Substitutions in a minibinder against a sucrose-specific PTS IIC component

The target is the PTS system sucrose-specific IIC component from Erwiniaceae, or possibly one domain of it.

Target sequence: MEHQRLATAVLAALGGADNLATLRYCASRVRIRLHDSAQLDRQLIEQQPSVRALLEVTVAPQLTELQLVMGPGQARPLYQALVELVGKK

Starting minibinder: MSKLVRVYRQEARELEKHIARGGSQDYIEEEVDFLALFPDVLVRRYGPNAGPDLKSYARVIEDLMRKSPLSSSARAKLNAALAKARAQ

The two are predicted to dock like this:
């Protein structure tokens, strides 16, 4: 329940399901690439209490990845909730 | 000092605890990769004002490597990150 509410807010801040190019996770981070970075509402994501930080990481010469730092054990639940929301569109 | 100071300090402490209790090597490798990102992240976020964070980060990583048994691969990644932080 709490992860679904967080995922709803995060997805809206990312510009909705159609703006997500990739969605992945690792141990403590949810990793996201957007089609249109201008739709990102950074402040909305950073104000979520469960999100420790929003990082912009250059993963290739012209490719920036957003990384939501969630902490140990908290990336997968957010990832799964986001996948579920994207699947409902 | 930036809000990211709390992030890399907390992630380093959590990794140290995980190693101390004999935790998963996959988790260790992923968290080392994460910690190694911070020199580039700090420079991207703060530009010419990144210096104090880069110094703080370097101390955090040096302490982690001193206290924790890490693989040679993990040490190499963290040493490369230290070199980046110090080159700024």
């Amino acid at each position: 329940m709490e992860h679904q509410r967080l995922a709803t807010a995060v997805l809206a801040a990312l510009g909705g399901a159609d703006n997500l190019a990739t969605l992945r996770y690792c141990a403590s981070r949810v990793r996201i690439r957007l089609h249109d970075s201008a739709q990102l509402d950074r402040q909305l994501i950073e104000q979520q209490p469960s999100v420790r930080a929003l990082l912009e990481v250059t993963v290739a010469p012209q490719l920036t990845e957003l990384q939501l730092v969630m902490g140990p054990g908290q990336a997968r639940p957010l990832y799964q909730a986001l996948v579920e929301l994207v699947g409902k569109k | 000092m930036s809000k990211l100071v709390r992030v890399y300090r907390q992630e380093a402490r959590e990794l140290e605890k995980h190693i101390a209790r004999g935790g998963s090597q996959d988790y260790i490798e992923e968290e080392v990769d994460f910690l190694a990102l911070f020199p580039d992240v700090l420079v991207r976020r703060y530009g010419p004002n990144a210096g104090p964070d880069l110094k703080s980060y370097a101390r955090v990583i040096e302490d982690l490597m001193r206290k924790s048994p890490l693989s040679s691969s993990a040490r190499a990644k963290l040493n490369a990150a230290l070199a980046k932080a110090r080159a700024q």

Every structure and binding effect described here is predicted by computation, and none is measured.

Trial 1 applies p.Glu30Asp to the starting design, the initial reference. Glu30, in the binder's second helix, touches target Ala27 and hydrogen-bonds to its backbone. According to the structural model, the substitution increases binding. Asp30 keeps these contacts and adds a backbone hydrogen bond with target Arg29, so the shorter side chain may let the helix sit closer. This variant becomes the reference.

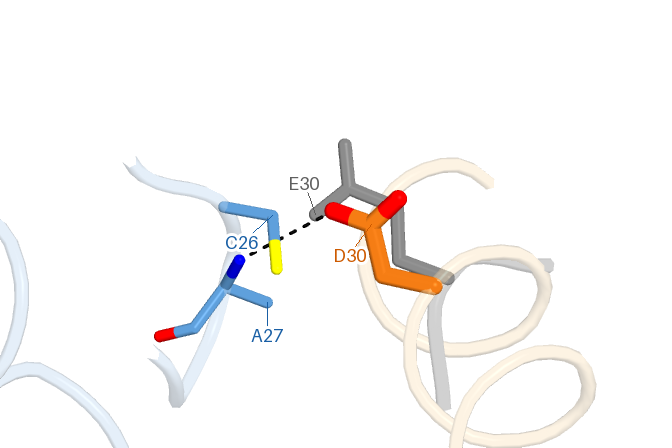
Binder substitution p.Glu30Asp near target Cys26 and Ala27, with the old side chain in gray, the new one in orange and target residues in blue. Dashes in these pictures mark polar contacts in a single prediction; only those that persist from model to model count as bonds in the text.

Trial 2 tests p.Tyr27Val in the same helix, where the tyrosine rests against target Ala27 and Pro72. Following this substitution, the binder is predicted to bind more weakly. Valine retains only Ala27, probably because it lacks the ring's reach. Tyr27 stays.

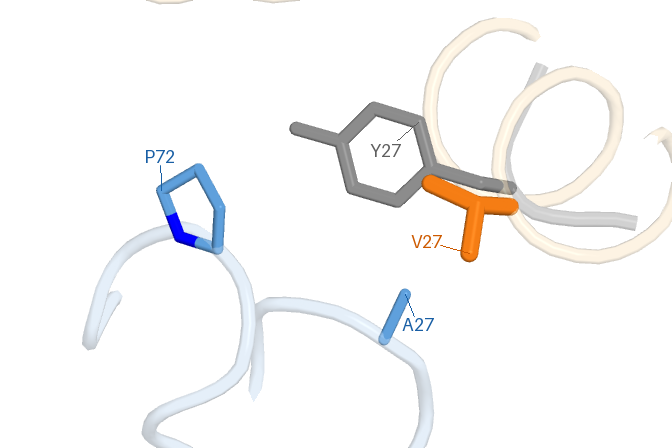
Close-up of p.Tyr27Val with target Ala27 and Pro72.

Trial 3 introduces p.Lys3Tyr in the first helix, where the lysine only grazes target Glu46 and Arg52. When it is applied, binding is expected to weaken. Tyrosine lies against target Ala53 and hydrogen-bonds to the backbone of Leu54, gains that leave the decline unexplained. Lys3 is kept.

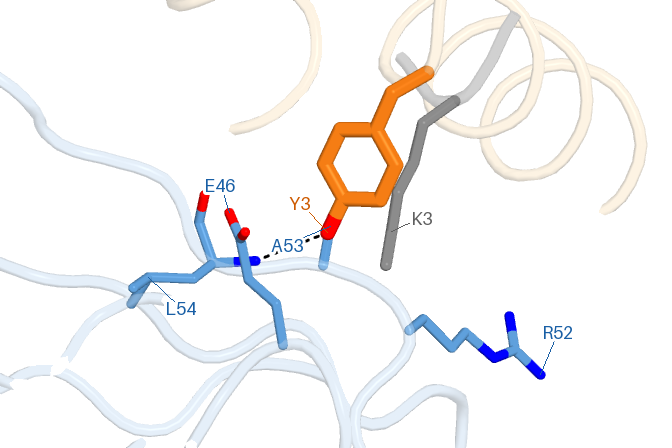
Close-up of p.Lys3Tyr with target Glu46, Arg52, Ala53 and Leu54.

Trial 4 makes p.Glu14Pro, replacing a first-helix residue that forms a salt bridge with target Arg52 and touches Pro72. Predicted affinity is reduced. Proline keeps only the Pro72 contact. Binder Glu11 also loses its bridge to Arg52, turning to target Ser28 and Pro72, while binder Asp30 loses its bond with Arg29 and Val41 gains contact with target Leu55. The lost charge pairing is a likely cause, perhaps compounded by proline straining the helix. Glu14 remains.

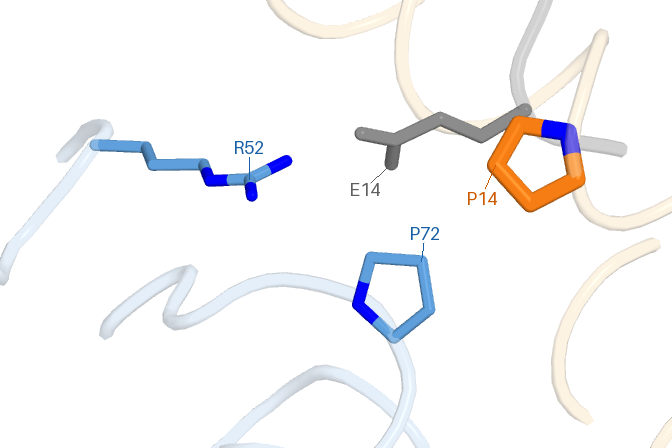
Close-up of p.Glu14Pro with target Arg52 and Pro72.

Trial 5 examines p.Arg44Met in the second helix. The arginine lies against target Glu56, forms a salt bridge with it and hydrogen-bonds to Thr58. The computed verdict is that binding worsens. Methionine still touches Glu56 but makes neither polar interaction, and a nonpolar side chain may be a poor neighbor for this acidic site. The reference is unchanged.

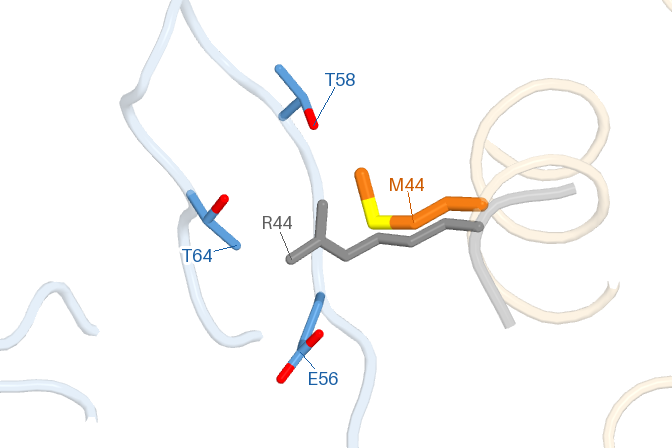
Close-up of p.Arg44Met with target Glu56, Thr58 and Thr64.

Trial 6 tests p.Leu37His, at a second-helix position in contact with target Val57. Versus the reference, the variant is predicted to bind far worse. It has no reliable placement on the target, so its contacts cannot be read. A polar ring probably substitutes poorly for leucine against the hydrophobic valine, and Leu37 is retained.

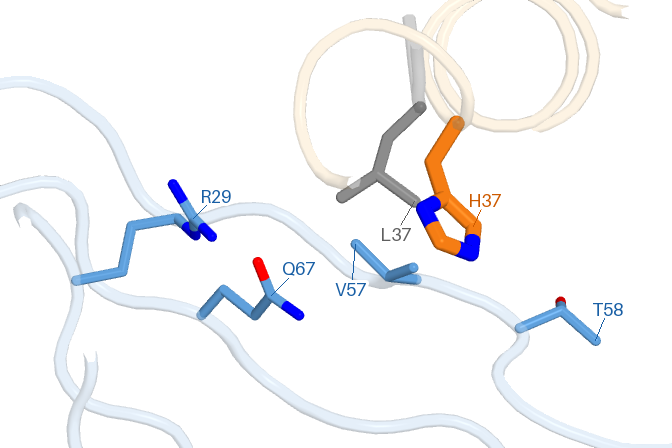
Close-up of p.Leu37His with target Arg29, Val57, Thr58 and Gln67.

Trial 7 applies p.Glu11Arg to the first helix, where the glutamate forms a salt bridge with target Arg52. In the structural model, binding decreases sharply. No dependable binding arrangement emerges, plausibly because a long, positive side chain now faces the target's own arginine. The substitution is dropped.

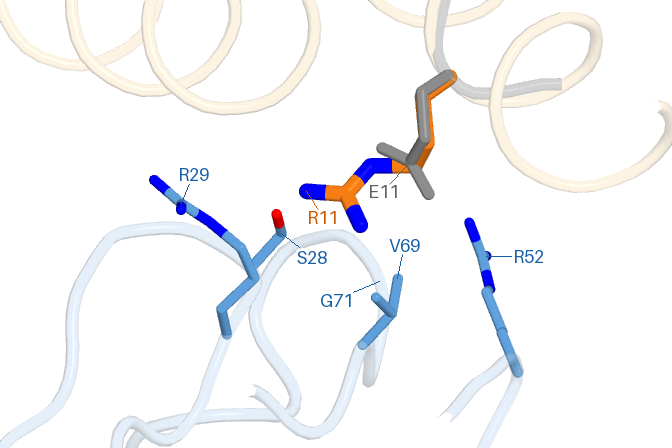
The p.Glu11Arg variant laid onto the reference pose, with target Ser28, Arg29, Arg52, Val69 and Gly71.

Trial 8 replaces the same Arg52-paired glutamate through p.Glu11Gln. Following this change, the binder is predicted to bind more strongly. Gln11 hydrogen-bonds to both target Ser28 and Arg52, although binder Tyr27 loses touch with Pro72. An amide can both donate and accept hydrogen bonds, which may suit this spot better than either charge. The variant, which also carries Asp30, becomes the reference.

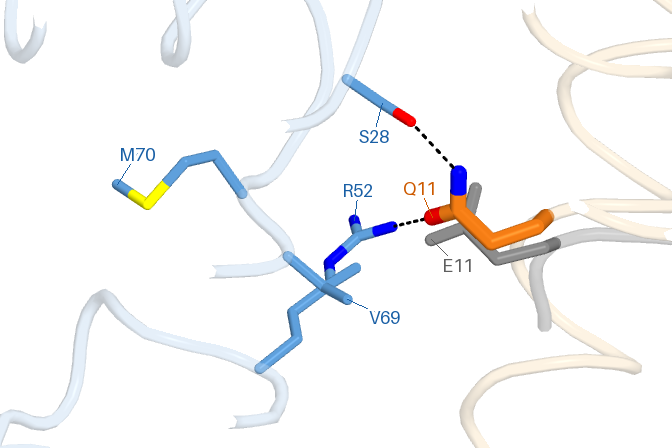
Close-up of p.Glu11Gln with target Ser28, Arg52, Val69 and Met70.

Trial 9 introduces p.Phe34Leu in the second helix, where the ring sits against target Arg29, Leu55 and Val69. With it applied, binding is expected to strengthen. Leucine keeps Arg29 and Val69 but not Leu55. Elsewhere, binder Val7 now meets target Arg52 and Ala53, and binder Gln10 meets Arg52, while Asp30 loses its hydrogen bond to Ala27 and Arg44 fits less closely against Glu56. The smaller hydrophobic side chain may let the first helix settle onto the target. Leu34 joins Gln11 and Asp30 in the new reference.

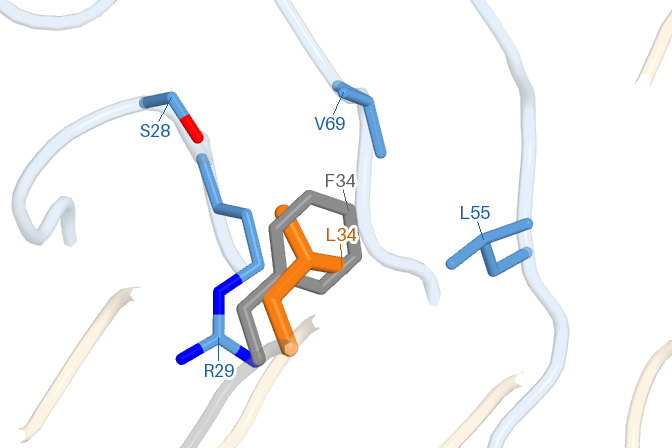
Close-up of p.Phe34Leu with target Ser28, Arg29, Leu55 and Val69.

Trial 10 makes p.Glu14Val, where the glutamate still pairs with target Arg52 and touches Pro72. Affinity is computed to fall. Valine only brushes target Ser28, Arg52 and Pro72. Since both valine and proline give up the salt bridge, a long acidic side chain appears to matter here, and Glu14 is kept.

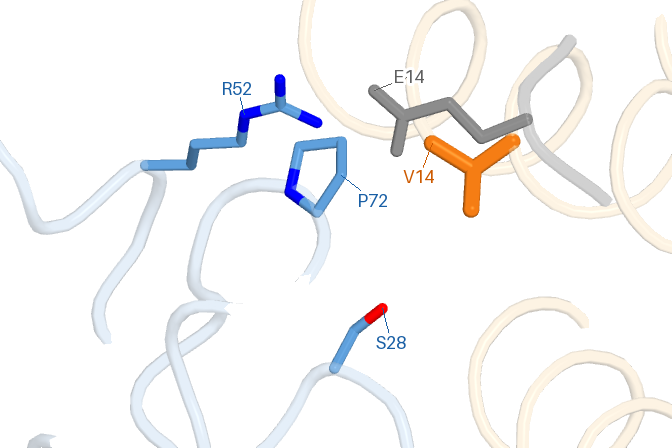
Close-up of p.Glu14Val with target Ser28, Arg52 and Pro72.

Trial 11 tests p.Leu34Gln, replacing the leucine that rests on target Arg29 and Val69. The predicted verdict is much worse binding. The model cannot position this variant with confidence. Burying a polar amide against Val69 is probably costly, and Leu34 stays.

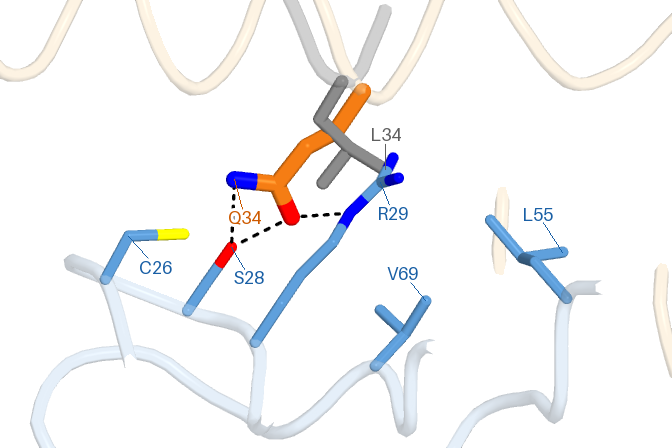
Close-up of p.Leu34Gln with target Cys26, Ser28, Arg29, Leu55 and Val69.

Trial 12 examines p.Arg44Asn. In the current reference, the arginine forms a salt bridge with target Glu56 and a hydrogen bond to its backbone. The variant is predicted to bind about as well as the reference. Asparagine makes no lasting target contact, so the bridge seems dispensable in this design. The earlier decline with methionine may therefore reflect its nonpolar character or the different reference. With no clear gain, Arg44 remains.

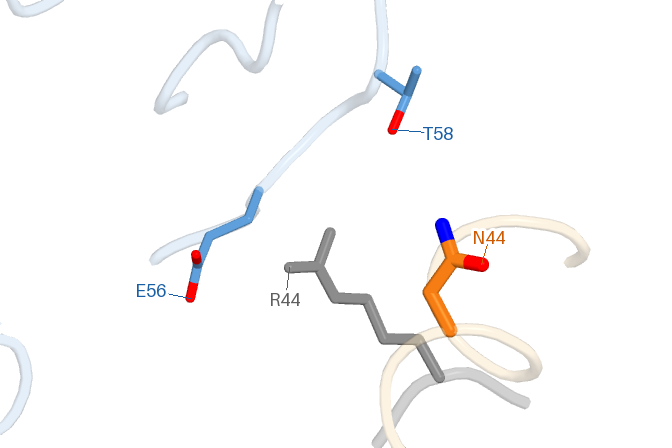
Close-up of p.Arg44Asn with target Glu56 and Thr58.

Trial 13 applies p.Gln10Tyr to the first helix, where the glutamine lies against target Arg52. According to the model, binding decreases. Tyrosine touches both Arg52 and Pro72, but binder Gln11 loses its hydrogen bond to Arg52, and binder Glu14 loses both its salt bridge and its Pro72 contact. The ring seems to crowd out more useful interactions than it supplies, and it is not carried forward.

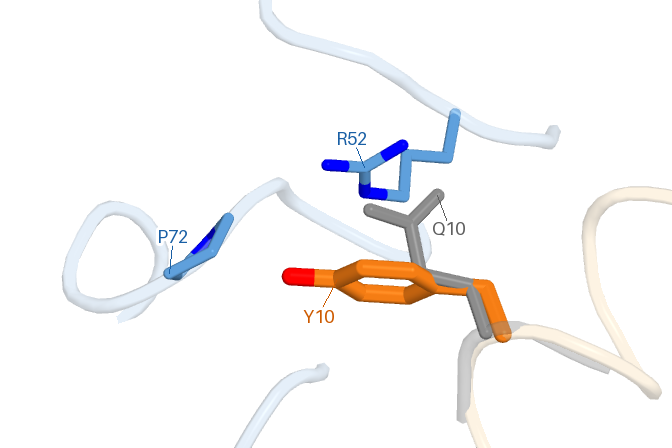
Close-up of p.Gln10Tyr with target Arg52 and Pro72.

Trial 14 introduces p.Val41Met in the second helix, where valine makes only marginal contact with target Leu55. Following the substitution, the binder is expected to bind far more weakly. No trustworthy complex is obtained. The slight original contact does not explain so large a loss, though the longer methionine may simply lack room. Val41 is retained.

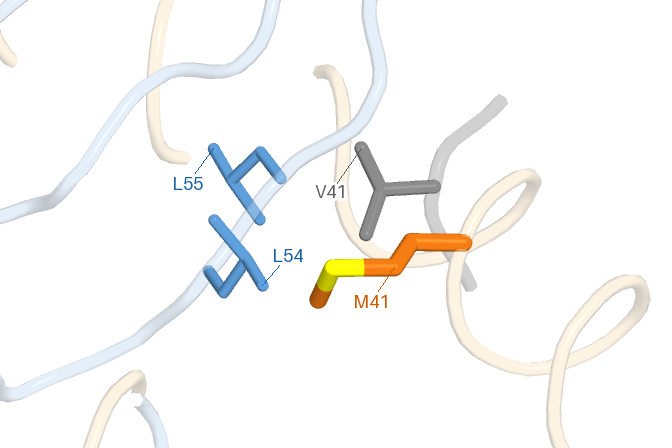
Close-up of p.Val41Met with target Leu54 and Leu55.

Trial 15 makes p.Tyr27Trp, at a tyrosine that now touches only target Ala27. When it is applied, predicted binding weakens greatly, and the binder's placement becomes uncertain. The larger ring system may not fit beside the target loop. Taken with the valine result, this suggests a preference for a side chain of about tyrosine's size, and Tyr27 stays.

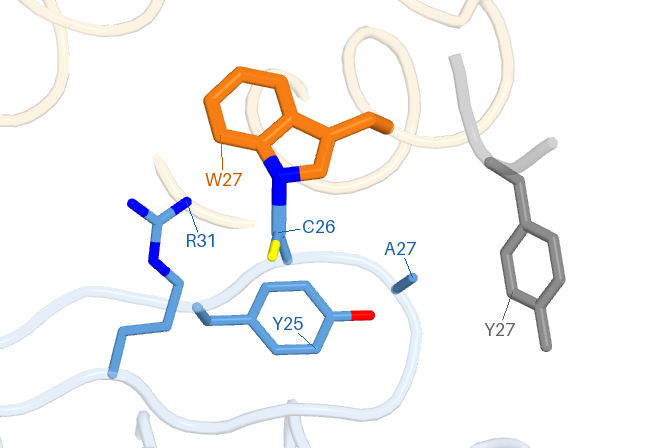
Close-up of p.Tyr27Trp with target Tyr25, Cys26, Ala27 and Arg31.

Trial 16 tests p.Leu37Arg, again replacing the leucine that covers target Val57. Modelled affinity is greatly reduced, and the variant finds no convincing position. As with histidine, a polar side chain probably mismatches this hydrophobic spot, and nearby target Arg29 could add repulsion. The reference stands.

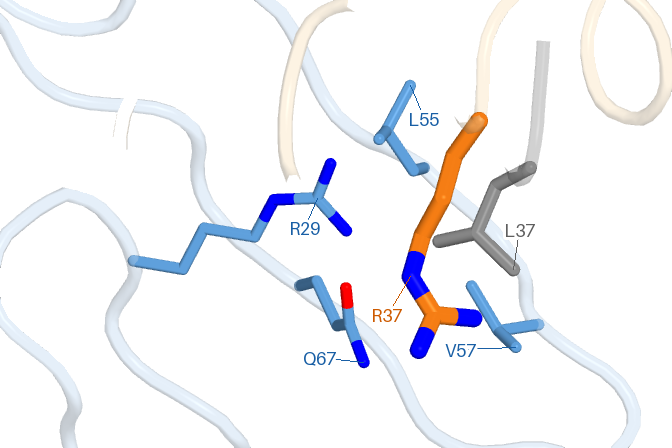
Close-up of p.Leu37Arg with target Arg29, Leu55, Val57 and Gln67.

Trial 17 applies p.Leu34Glu, where the leucine contacts target Arg29 and Val69. The computed verdict is far poorer binding, with no well-defined complex. Glutamate could in principle pair with Arg29, but the cost of burying a charge beside Val69 probably outweighs that benefit. Leu34 is kept.

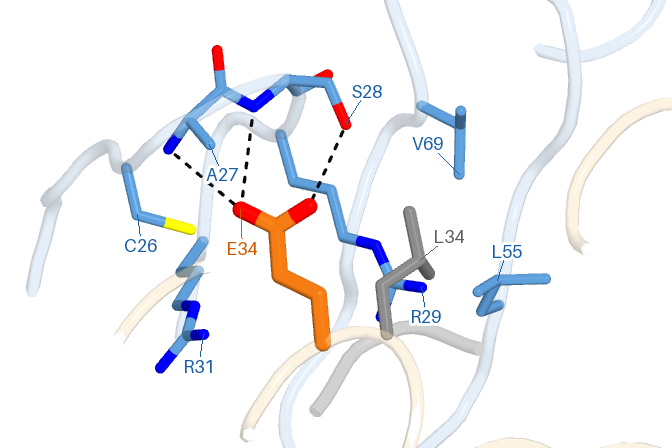
Close-up of p.Leu34Glu with nearby target residues, including Arg29, Leu55 and Val69.

Trial 18 examines p.Leu34Ile at the same contact with target Arg29 and Val69. Versus the reference, it is predicted to bind far worse, and its orientation on the target is unresolved. Isoleucine matches leucine in size and is similarly hydrophobic, but it branches closer to the backbone, which suggests that shape also matters here. The reference is unchanged.

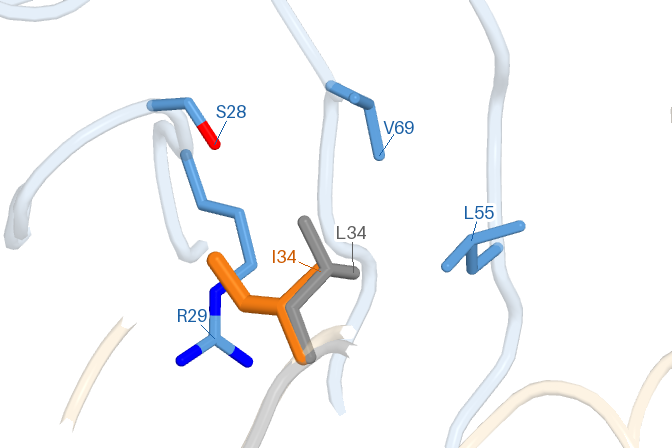
The p.Leu34Ile variant laid onto the reference pose, with target Ser28, Arg29, Leu55 and Val69.

The best design overall is p.Glu11Gln+p.Glu30Asp+p.Phe34Leu. It is predicted to bind far better than the starting design, and its interface is modelled with confidence.

Final minibinder: MSKLVRVYRQQARELEKHIARGGSQDYIEDEVDLLALFPDVLVRRYGPNAGPDLKSYARVIEDLMRKSPLSSSARAKLNAALAKARAQ

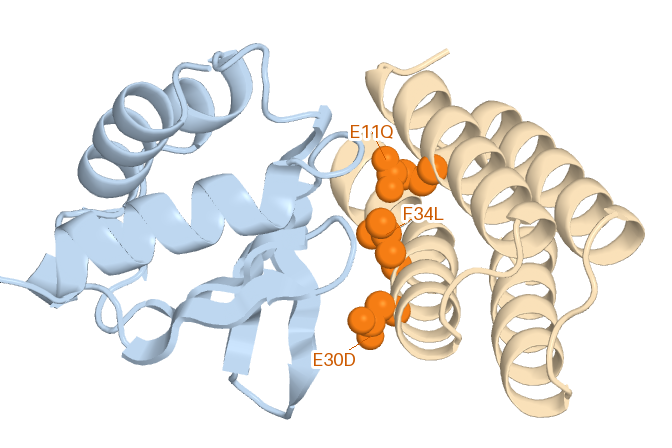
The whole final complex, with the target in pale blue, the binder in pale orange and the side chains that differ from the start as orange spheres.

The predictions favor a binder that combines a closely fitted hydrophobic patch with polar contacts around target Arg52. On the second helix, they favor leucine at position 34, against target Arg29 and Val69, and at position 37, against target Val57. Toward the target loop at Ala27 and Ser28, they prefer Tyr27 and the short acid Asp30, alongside the untested Glu31, which hydrogen-bonds to Ser28. On the first helix, they favor a neutral amide at position 11, linking target Ser28 and Arg52, and glutamate at position 14 for the salt bridge to Arg52, with binder Val7 and Gln10 lying against the same arginine. Position 44 accepts arginine or asparagine.

The predictions disfavor polar or charged replacements at binder positions 34 and 37, isoleucine at 34, a positive charge at 11, loss of the acid at 14 and methionine at 44. Added bulk at positions 3, 10, 27 and 41 also lowers predicted binding, as does shrinking Tyr27 to valine. New contacts alone are a poor guide, especially when they displace the polar interactions around target Arg52.